The target is actin maturation protease from Cucujiformia, possibly a single domain of it: MNFTWAEKYPEVHKMCTLFTLTELSNPLKYSYKSLPAFLQDGPQCGLVALAIYSGNPSTASVQSLLQTAKNEGFTNNGEMFSVQNMATLAQLSLKSTCVQVYSGLLNTKEIKELLLNGANLLVPYDTDKNNSPGLLNGHKAHWAIISGAVETESDFYIIARHGKAVNVAIWKLSDLSQSNAQLNEVGTYQKQPNINFKLPQGGIQGDMGLKL

The starting design is a 64-residue minibinder: GSYPKKEFDDEEKKIIEDAEKFRKEKGLTPIEFLKWLYKNEDDEDEQNKIRETYIDYLLNLQSQ

In silico complex, binder last:
């Protein structure tokens, strides 16, 4: 198994090879843009995902995003529980970037076409084992930035980064979509009594993400 | 491909030592064990460090 299509993307090729991801050996179509890794420090997953998208993430750039989000009243500690607030933050911070909020299910022909054409999506989801998409009713909300997609005969996969790992994540779009569709509550951060989290007036987010 | 070998600090060496003991006791291959770590239900931050360290360990072995 040599994954020839991924050889020019060492971070993708290594994951395919090491995990022997035979399902990705012969893609019908793919798109990928490399983004830098950056590990979050504290409850800053949304800010880190946005900083990764910007292409030069650093402690300073995350702190700048944090300050902007605090000034706008979106967060106290870096937590982001609103796709609309994240879109506003991205608009304020990513000069000349057209930010679009998407509603509905991620696992659609429209989203697959956007990703195969090189679009980046910033997506909230519930994290599970290895920070992969889970179904925890929104209680472990996390953010990932999608910068690649692989269509195979059997399924559609996305390639993403997030602030909890330095290696790229490769997930089925269907799994991410199911996780994204069930963010009905904000629970996990409320169980940390030493942290005063800011909850936006819009409350719990639904089936949404933003195109960047 | 060929990757530069990573040098591990003392914490990472302990992680690898413990992981290899557990893997061998369970009779798992290195790849089977990495996949098992992927599905573990433990604390995310600690599990992330274990997974990332073990990936680097396997990459070092492949470059030999």
């Amino acid at each position: 198994m040599n994954f020839t299509w991924a050889e020019k993307y060492p971070e993708v090729h290594k994951m395919c090879t090491l995990f022997t991801l035979t399902e990705l050996s012969n893609p019908l179509k793919y798109s990928y843009k490399s983004l830098p890794a950056f590990l979050q420090d504290g409850p800053q997953c949304g800010l880190v995902a946005l900083a990764i998208y910007s292409g030069n993430p650093s402690t300073a750039s995350v702190q700048s995003l944090l300050q902007t989000a605090k000034n706008e009243g979106f967060t106290n500690n870096g937590e982001m529980f609103s796709v609309q607030n994240m879109a506003t933050l991205a608009q304020l911070s990513l000069k000349s970037t057209c930010v679009q909020v998407y509603s509905g299910l991620l696992n659609t022909k429209e989203i697959k076409e956007l990703l195969l054409n090189g679009a980046n999506l910033l997506v909230p989801y519930d994290t599970d084992k290895n920070n992969s998409p889970g179904l925890l009713n929104g209680h472990k909300a996390h953010w990932a930035i999608i910068s690649g997609a692989v269509e195979t005969e059997s399924d559609f996969y996305i390639i993403a980064r997030h602030g909890k790992a330095v290696n790229v994540a490769i997930w089925k779009l269907s799994d991410l979509s199911q996780s994204n569709a069930q963010l009905n509550e904000v629970g996990t951060y409320q169980k940390q009594p030493n942290i005063n989290f800011k909850l936006p007036q819009g409350g719990i987010q639904g089936d949404m993400g933003l195109k960047l | 491909g060929s990757y530069p070998k990573k040098e591990f600090d003392d914490e990472e060496k302990k992680i690898i030592e413990d992981a290899e003991k557990f893997r061998k006791e369970k009779g798992l291959t290195p790849i089977e064990f990495l996949k098992w770590l992927y599905k573990n239900e433990d604390d995310e931050d600690e599990q992330n460090k274990i997974r990332e360290t073990y990936i680097d360990y396997l990459l070092n072995l492949q470059s030999q």

At the binding site, a target helix presents Lys14, Leu18 and Phe19, while a more polar region holds Lys129, Asn130, Asn131, Lys164 and Asn167. The binder reaches both, mainly with its second and third helices. All the structures and outcomes here come from computation, with nothing measured at the bench. Each candidate adds mutations to the best binder so far, called the baseline.

Are Pro4Lys, Asp56Ser and Gln64Glu together a favourable change for binding?

Prediction: Yes, highly favourable. In the third helix, Ser56 hydrogen-bonds to target Asn167, where the aspartate had no lasting partner. Binder Tyr3 and Leu59 also gain packing against target Glu11 and Met15, respectively. Loop positions 4 and 64 stay out of the interface, so the small, neutral serine is a plausible contributor, though its effect is not isolated. All three mutations enter the baseline.

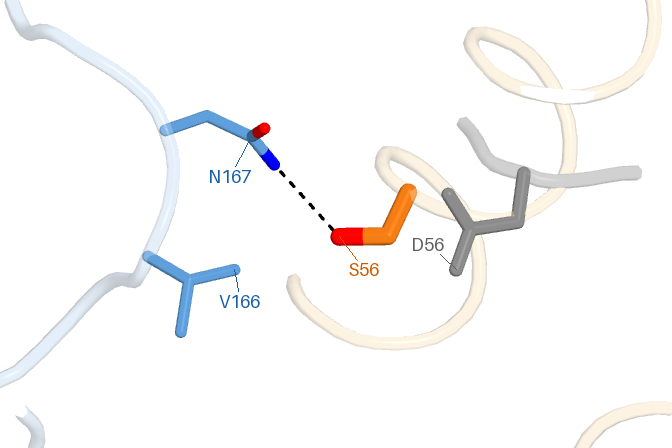
Asp56Ser, with the old side chain in gray, the new one in orange, and target Val166 and Asn167 in blue. Dashes in these pictures mark polar contacts in a single prediction; some don't hold up in repeat predictions, and the text doesn't count them.

Would Asn40Glu, Ile55Arg and Leu58Met compromise the binder's hold?

Prediction: Yes, severely. The candidate has no reliable placement on the target. In the baseline, third-helix residues Ile55 and Leu58 rest against target Phe19 and Leu18, while Asn40 has no steady partner. Putting a charged arginine on that greasy patch is a likely problem.

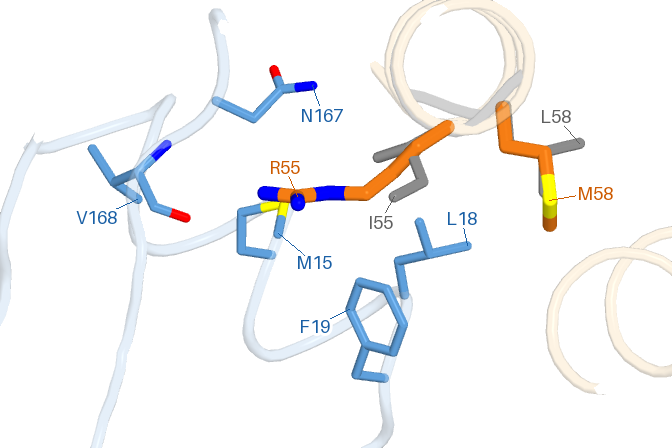
Ile55Arg and Leu58Met, overlaid on the baseline pose near target Leu18 and Phe19.

Would Leu59Tyr hurt how this binder sticks to the target?

Prediction: Yes, badly. Late in the third helix, Leu59 nestles among target Lys14, Met15, Leu18 and Asn167. With tyrosine there, no convincing complex forms, which suggests that the space suits a large, rigid ring poorly.

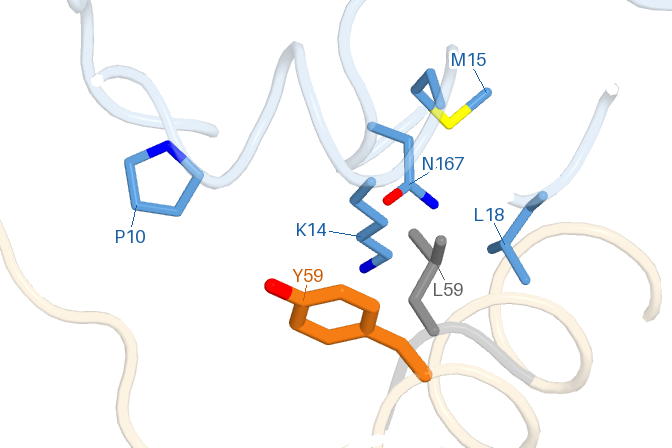
Leu59Tyr amid target Lys14, Met15, Leu18 and Asn167.

In which direction do Lys39Arg, Glu41Leu and Leu59Phe shift affinity?

Prediction: Sharply downward. The binder's position becomes uncertain. Lys39 had no regular contact and loop residue Glu41 only grazed target Lys129, so suspicion falls on another aromatic ring replacing the well-packed Leu59.

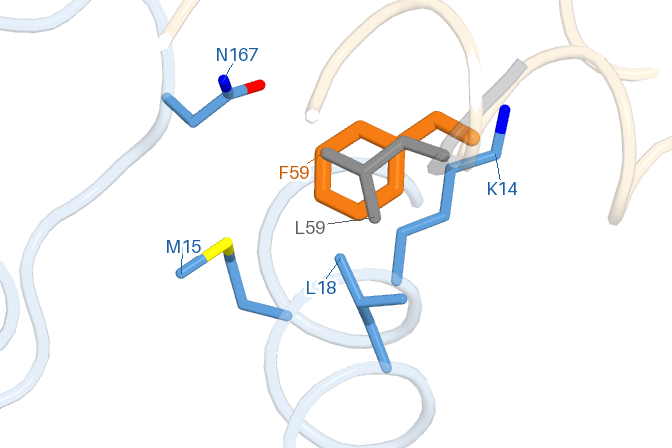
Leu59Phe beside target Lys14, Met15, Leu18 and Asn167.

Would Tyr3Glu, Tyr38Trp and Leu59Asp leave the design binding any differently from the baseline?

Prediction: Yes, much more weakly. Glu3 gives up the tyrosine's packing against target Pro10, Glu11 and Lys14, and Asp59 keeps only Lys14 of the leucine's target partners. The binder shifts, and although Trp38 reaches target Phe19 as well as Asn130, that apparently cannot offset trading packed side chains for acids.

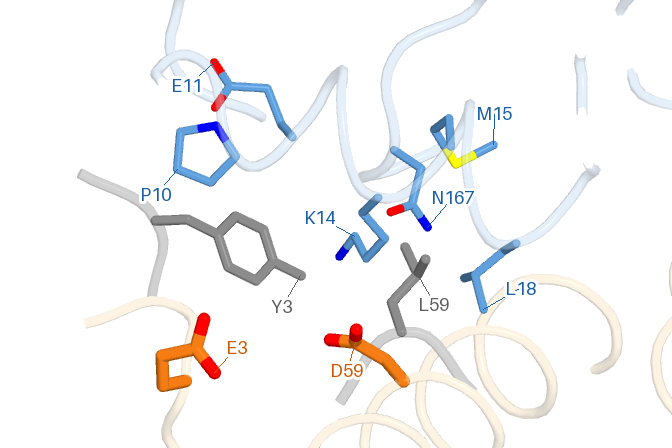
Leu59Asp and Tyr3Glu near target Pro10, Glu11, Lys14 and Leu18.

Does the Tyr38Leu variant enhance binding?

Prediction: Yes, it does. Like the tyrosine, this second-helix leucine lies against target Asn130, but it adds a backbone hydrogen bond to it. Binder Leu34 regains target Leu18, and the salt bridge to target Lys140 passes from binder Glu44 to Asp43. The smaller side chain may let the helix settle more comfortably. Leu38 joins the baseline.

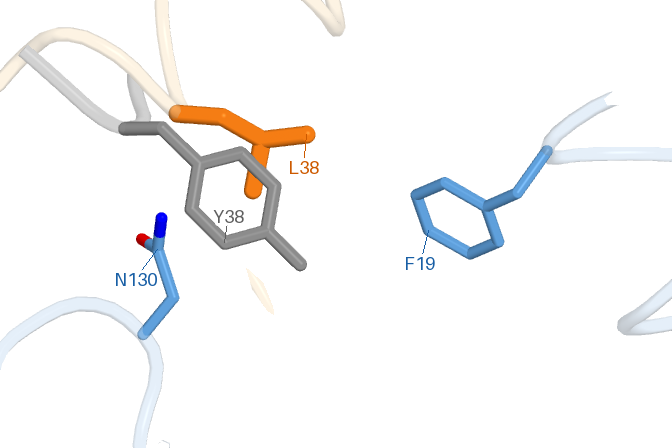
Tyr38Leu with target Phe19 and Asn130.

Is the combination of Tyr3Gln, Asp45Trp and Ile55Tyr favourable for binding?

Prediction: No, strongly unfavourable. No dependable bound structure emerges. Asp45 only brushed target Lys164, whereas Tyr3 and Ile55 both packed against the target's helical patch. Losing the ring at position 3 or crowding target Phe19 could each be responsible.

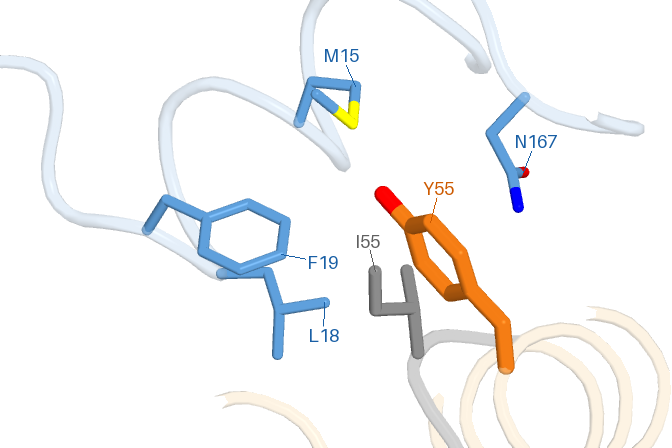
Ile55Tyr near target Met15, Leu18 and Phe19.

Are Gly1Phe, Lys5Pro and Gln47Tyr likely to compromise the hold on the target?

Prediction: Unlikely; the hold should tighten. Gly1 hardly reached target Pro10, but Phe1 lies against target Pro36 and Gly55. In the third helix, Tyr47 replaces an unengaged glutamine, packing against target Lys129 and Asn130 and hydrogen-bonding to the latter. Position 5 stays clear of the target, while binder Ile31 picks up target Phe19. Both new rings plausibly help by widening the interface, and all three mutations are carried forward.

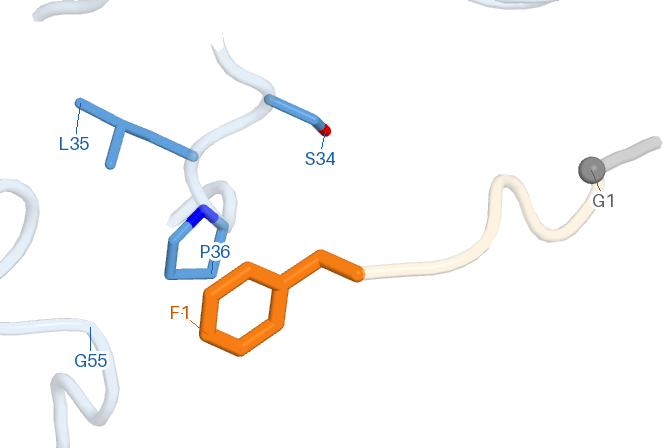
Gly1Phe near target Pro36 and Gly55, with the old binder overlaid on the new pose.

Would Gln62Met hurt the way the binder sticks?

Prediction: No, it likely has no real effect. Methionine keeps this loop position's packing against target Lys14 and Thr17. A backbone hydrogen bond to that lysine disappears, apparently at little cost. The baseline retains Gln62.

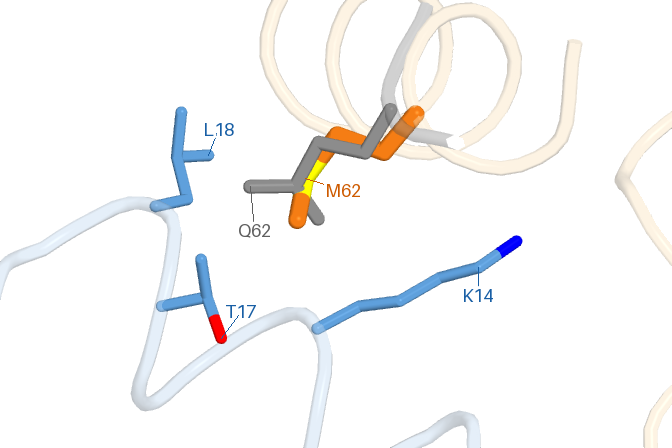
Gln62Met beside target Lys14, Thr17 and Leu18.

Which way does affinity move with Tyr3Glu, Glu52Met and Ser63Thr?

Prediction: Downward, by a lot. Glu3 finds a salt bridge with target Arg161, but it loses the ring's packing and sits near the like charge of target Glu11. Met52 only skims the surface where Glu52 packed against target Ala165, and Thr63 loses the serine's faint touch on target Lys14. Poorer packing and repulsion may both contribute.

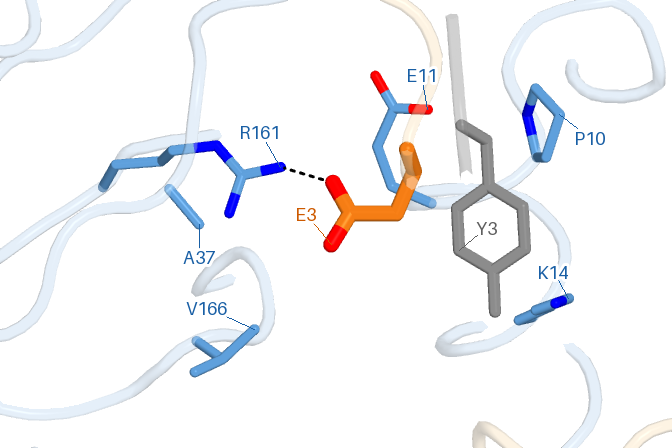
Tyr3Glu with target Pro10, Glu11, Lys14 and Arg161.

Would a candidate with Ile31Gln, Glu52Phe and Ile55Val bind differently from the baseline?

Prediction: Yes, far more weakly. It cannot be placed on the target with confidence. Both isoleucines leaned on target Phe19, so making one polar and shortening the other may strip that ring of its cover. Phe52 also brings extra bulk where glutamate met target Ala165.

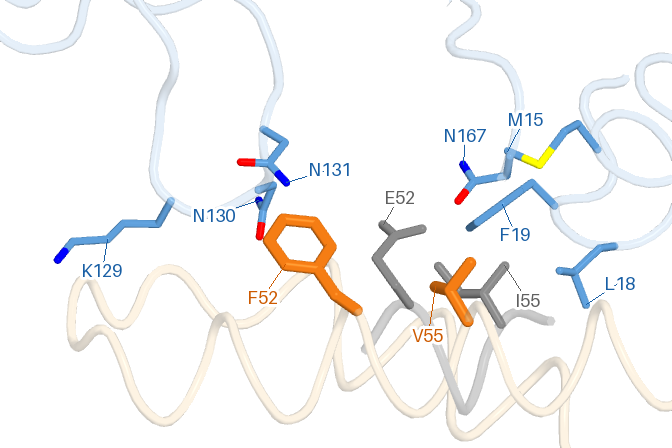
Glu52Phe and Ile55Val near target Phe19, Asn130, Asn131 and Asn167.

Do Phe1Leu, Tyr47Asn and Glu52Asp enhance binding?

Prediction: No, they greatly reduce it. Leu1 leaves target Pro36 and Gly55, and Asn47 lets go of target Lys129 and Asn130. Asp52 stays on target Ala165 and adds hydrogen bonds to target Val166 and Asn167, but these seem a poor exchange for the aromatic contacts.

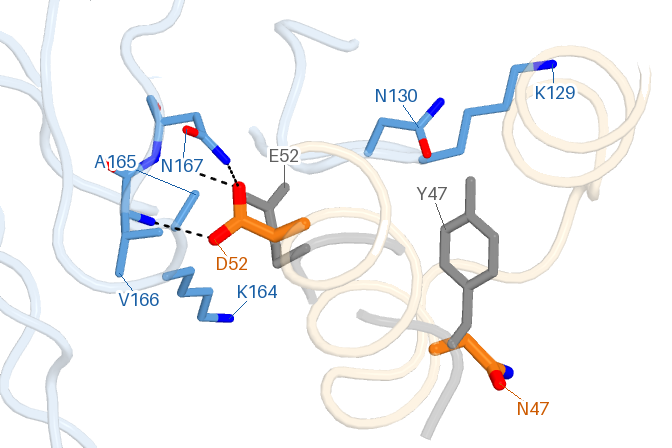
Glu52Asp and Tyr47Asn with target Lys129, Asn130, Ala165, Val166 and Asn167.

Would you call Phe1Met, Asn48Gln and Leu59Tyr a favourable change?

Prediction: No, a very unfavourable one. Met1 rests on target Pro10 instead of the phenylalanine's site. Gln48 keeps the hydrogen bond to target Asn131 but swaps the backbone of target Lys164 for that of Lys129. Tyr59 retains only target Lys14, and binder Tyr3 loses its packing. Since Leu59Tyr fares badly alone, it could explain much of this.

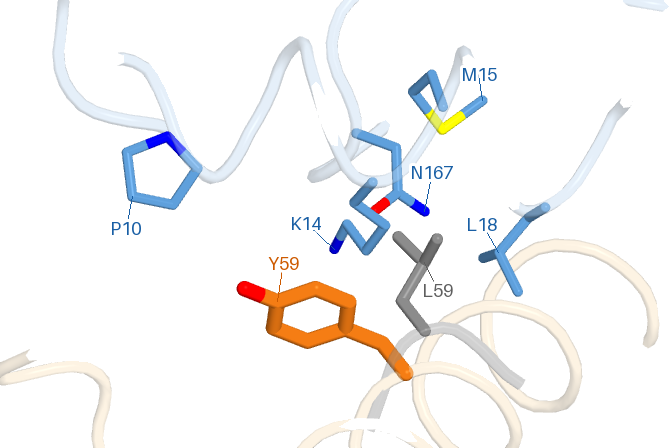
Leu59Tyr near target Pro10, Lys14, Met15 and Leu18.

Would Leu59Met compromise the binder's grip?

Prediction: Unlikely; the grip probably stays the same. Methionine preserves the leucine's contacts with target Lys14, Met15, Leu18 and Asn167, and also reaches target Glu11. A flexible, nonpolar chain seems to fill the space equally well. Leu59 stays in the baseline.

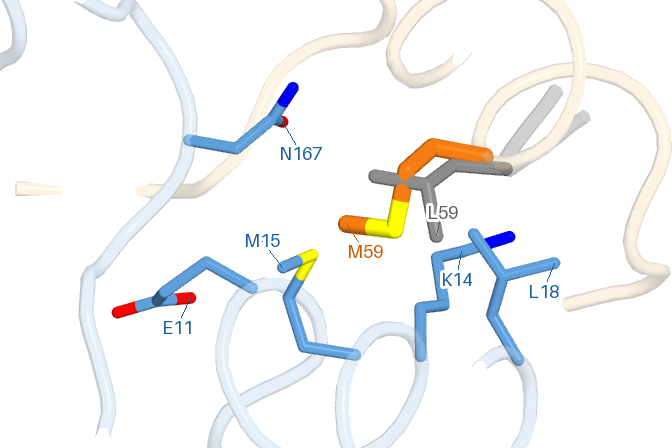
Leu59Met among target Glu11, Lys14, Met15, Leu18 and Asn167.

Would Leu59Gln hurt how the binder sticks?

Prediction: Yes, a great deal. The leucine's snug fit by target Met15 and Leu18 gives way to a binder with no trustworthy position. Glutamine is close to methionine in size, so its polar amide is the likelier fault.

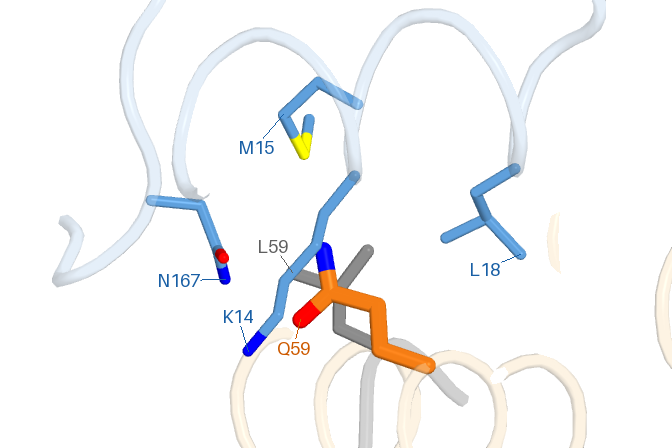
Leu59Gln with target Lys14, Met15, Leu18 and Asn167.

In which direction does Asp45Pro shift affinity?

Prediction: Steeply downward. Asp45, early in the third helix, forms a salt bridge with target Lys191 in this baseline, while proline makes no lasting contact. Binder Ile31 also loses target Phe19, and binder Leu38 moves off target Lys129. Beyond removing the charge, proline may alter the backbone and reseat the neighbouring helix.

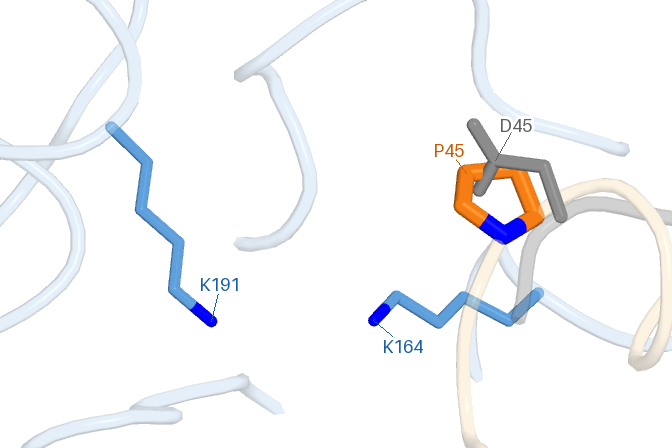
Asp45Pro near target Lys164 and Lys191.

Would Phe1Ser, Leu38Tyr and Asp42Trp make the design bind any differently?

Prediction: Yes, much more weakly. Ser1 abandons target Pro36 and Gly55. Tyr38 meets target Asn130 but lacks the leucine's packing and backbone hydrogen bond with target Lys129, and Trp42 loses the aspartate's glancing contact with that lysine. This fits the earlier preference for Leu38, though losing Phe1 may matter too.

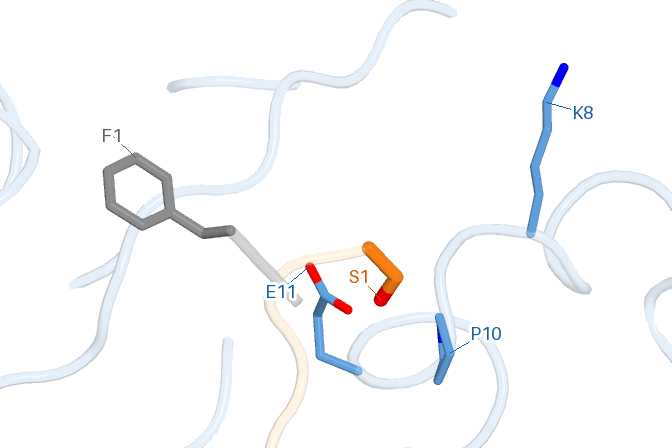
Phe1Ser near target Lys8, Pro10 and Glu11, with the old binder overlaid on the new pose.

Does the Ile31Val variant enhance binding?

Prediction: No, binding is essentially unaltered. In the second helix, Ile31 rests against target Phe19, whereas the shorter valine just grazes target Leu18. This particular contact appears dispensable, and the baseline is left as it is.

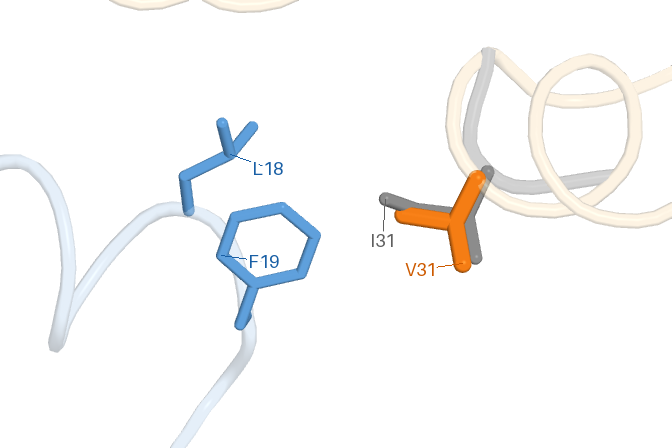
Ile31Val beside target Leu18 and Phe19.

The best design overall carries Gly1Phe, Pro4Lys, Lys5Pro, Tyr38Leu, Gln47Tyr, Asp56Ser and Gln64Glu. Its interface is modelled with confidence, and it is predicted to bind far better than the starting design.

Its sequence is: FSYKPKEFDDEEKKIIEDAEKFRKEKGLTPIEFLKWLLKNEDDEDEYNKIRETYISYLLNLQSE

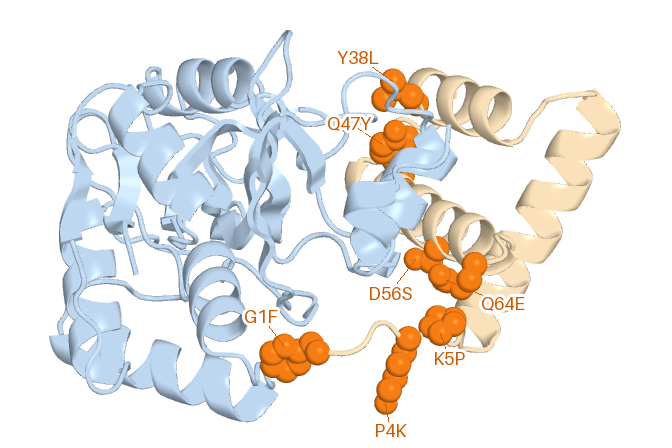
The whole final complex, with the target in pale blue, the binder in pale orange and the side chains that differ from the start as orange spheres.

So what does this target want? Over the target's Met15, Leu18 and Phe19, the predictions favour medium-sized, nonpolar side chains, supplied by binder Leu34, Ile55, Leu58 and Leu59. The evidence is clearest at position 59, where leucine or methionine fits and tyrosine or glutamine alone is very costly. Binder position 38 does better with leucine than tyrosine, while 31 tolerates valine and 62 methionine.

On the polar side, the favoured design hydrogen-bonds to target Asn130, Asn131 and Asn167 through Tyr47, Asn48, Arg51 and Ser56, and pairs Glu44 and Asp45 with target lysines. The predictions also favour keeping aromatic rings at binder positions 1, 3 and 47, and glutamate at 52, although these only ever change alongside other mutations. They argue against proline at 45, against aromatic or polar residues at 59 and, more tentatively, against an acid at 3 or a charged or bulky residue at 55.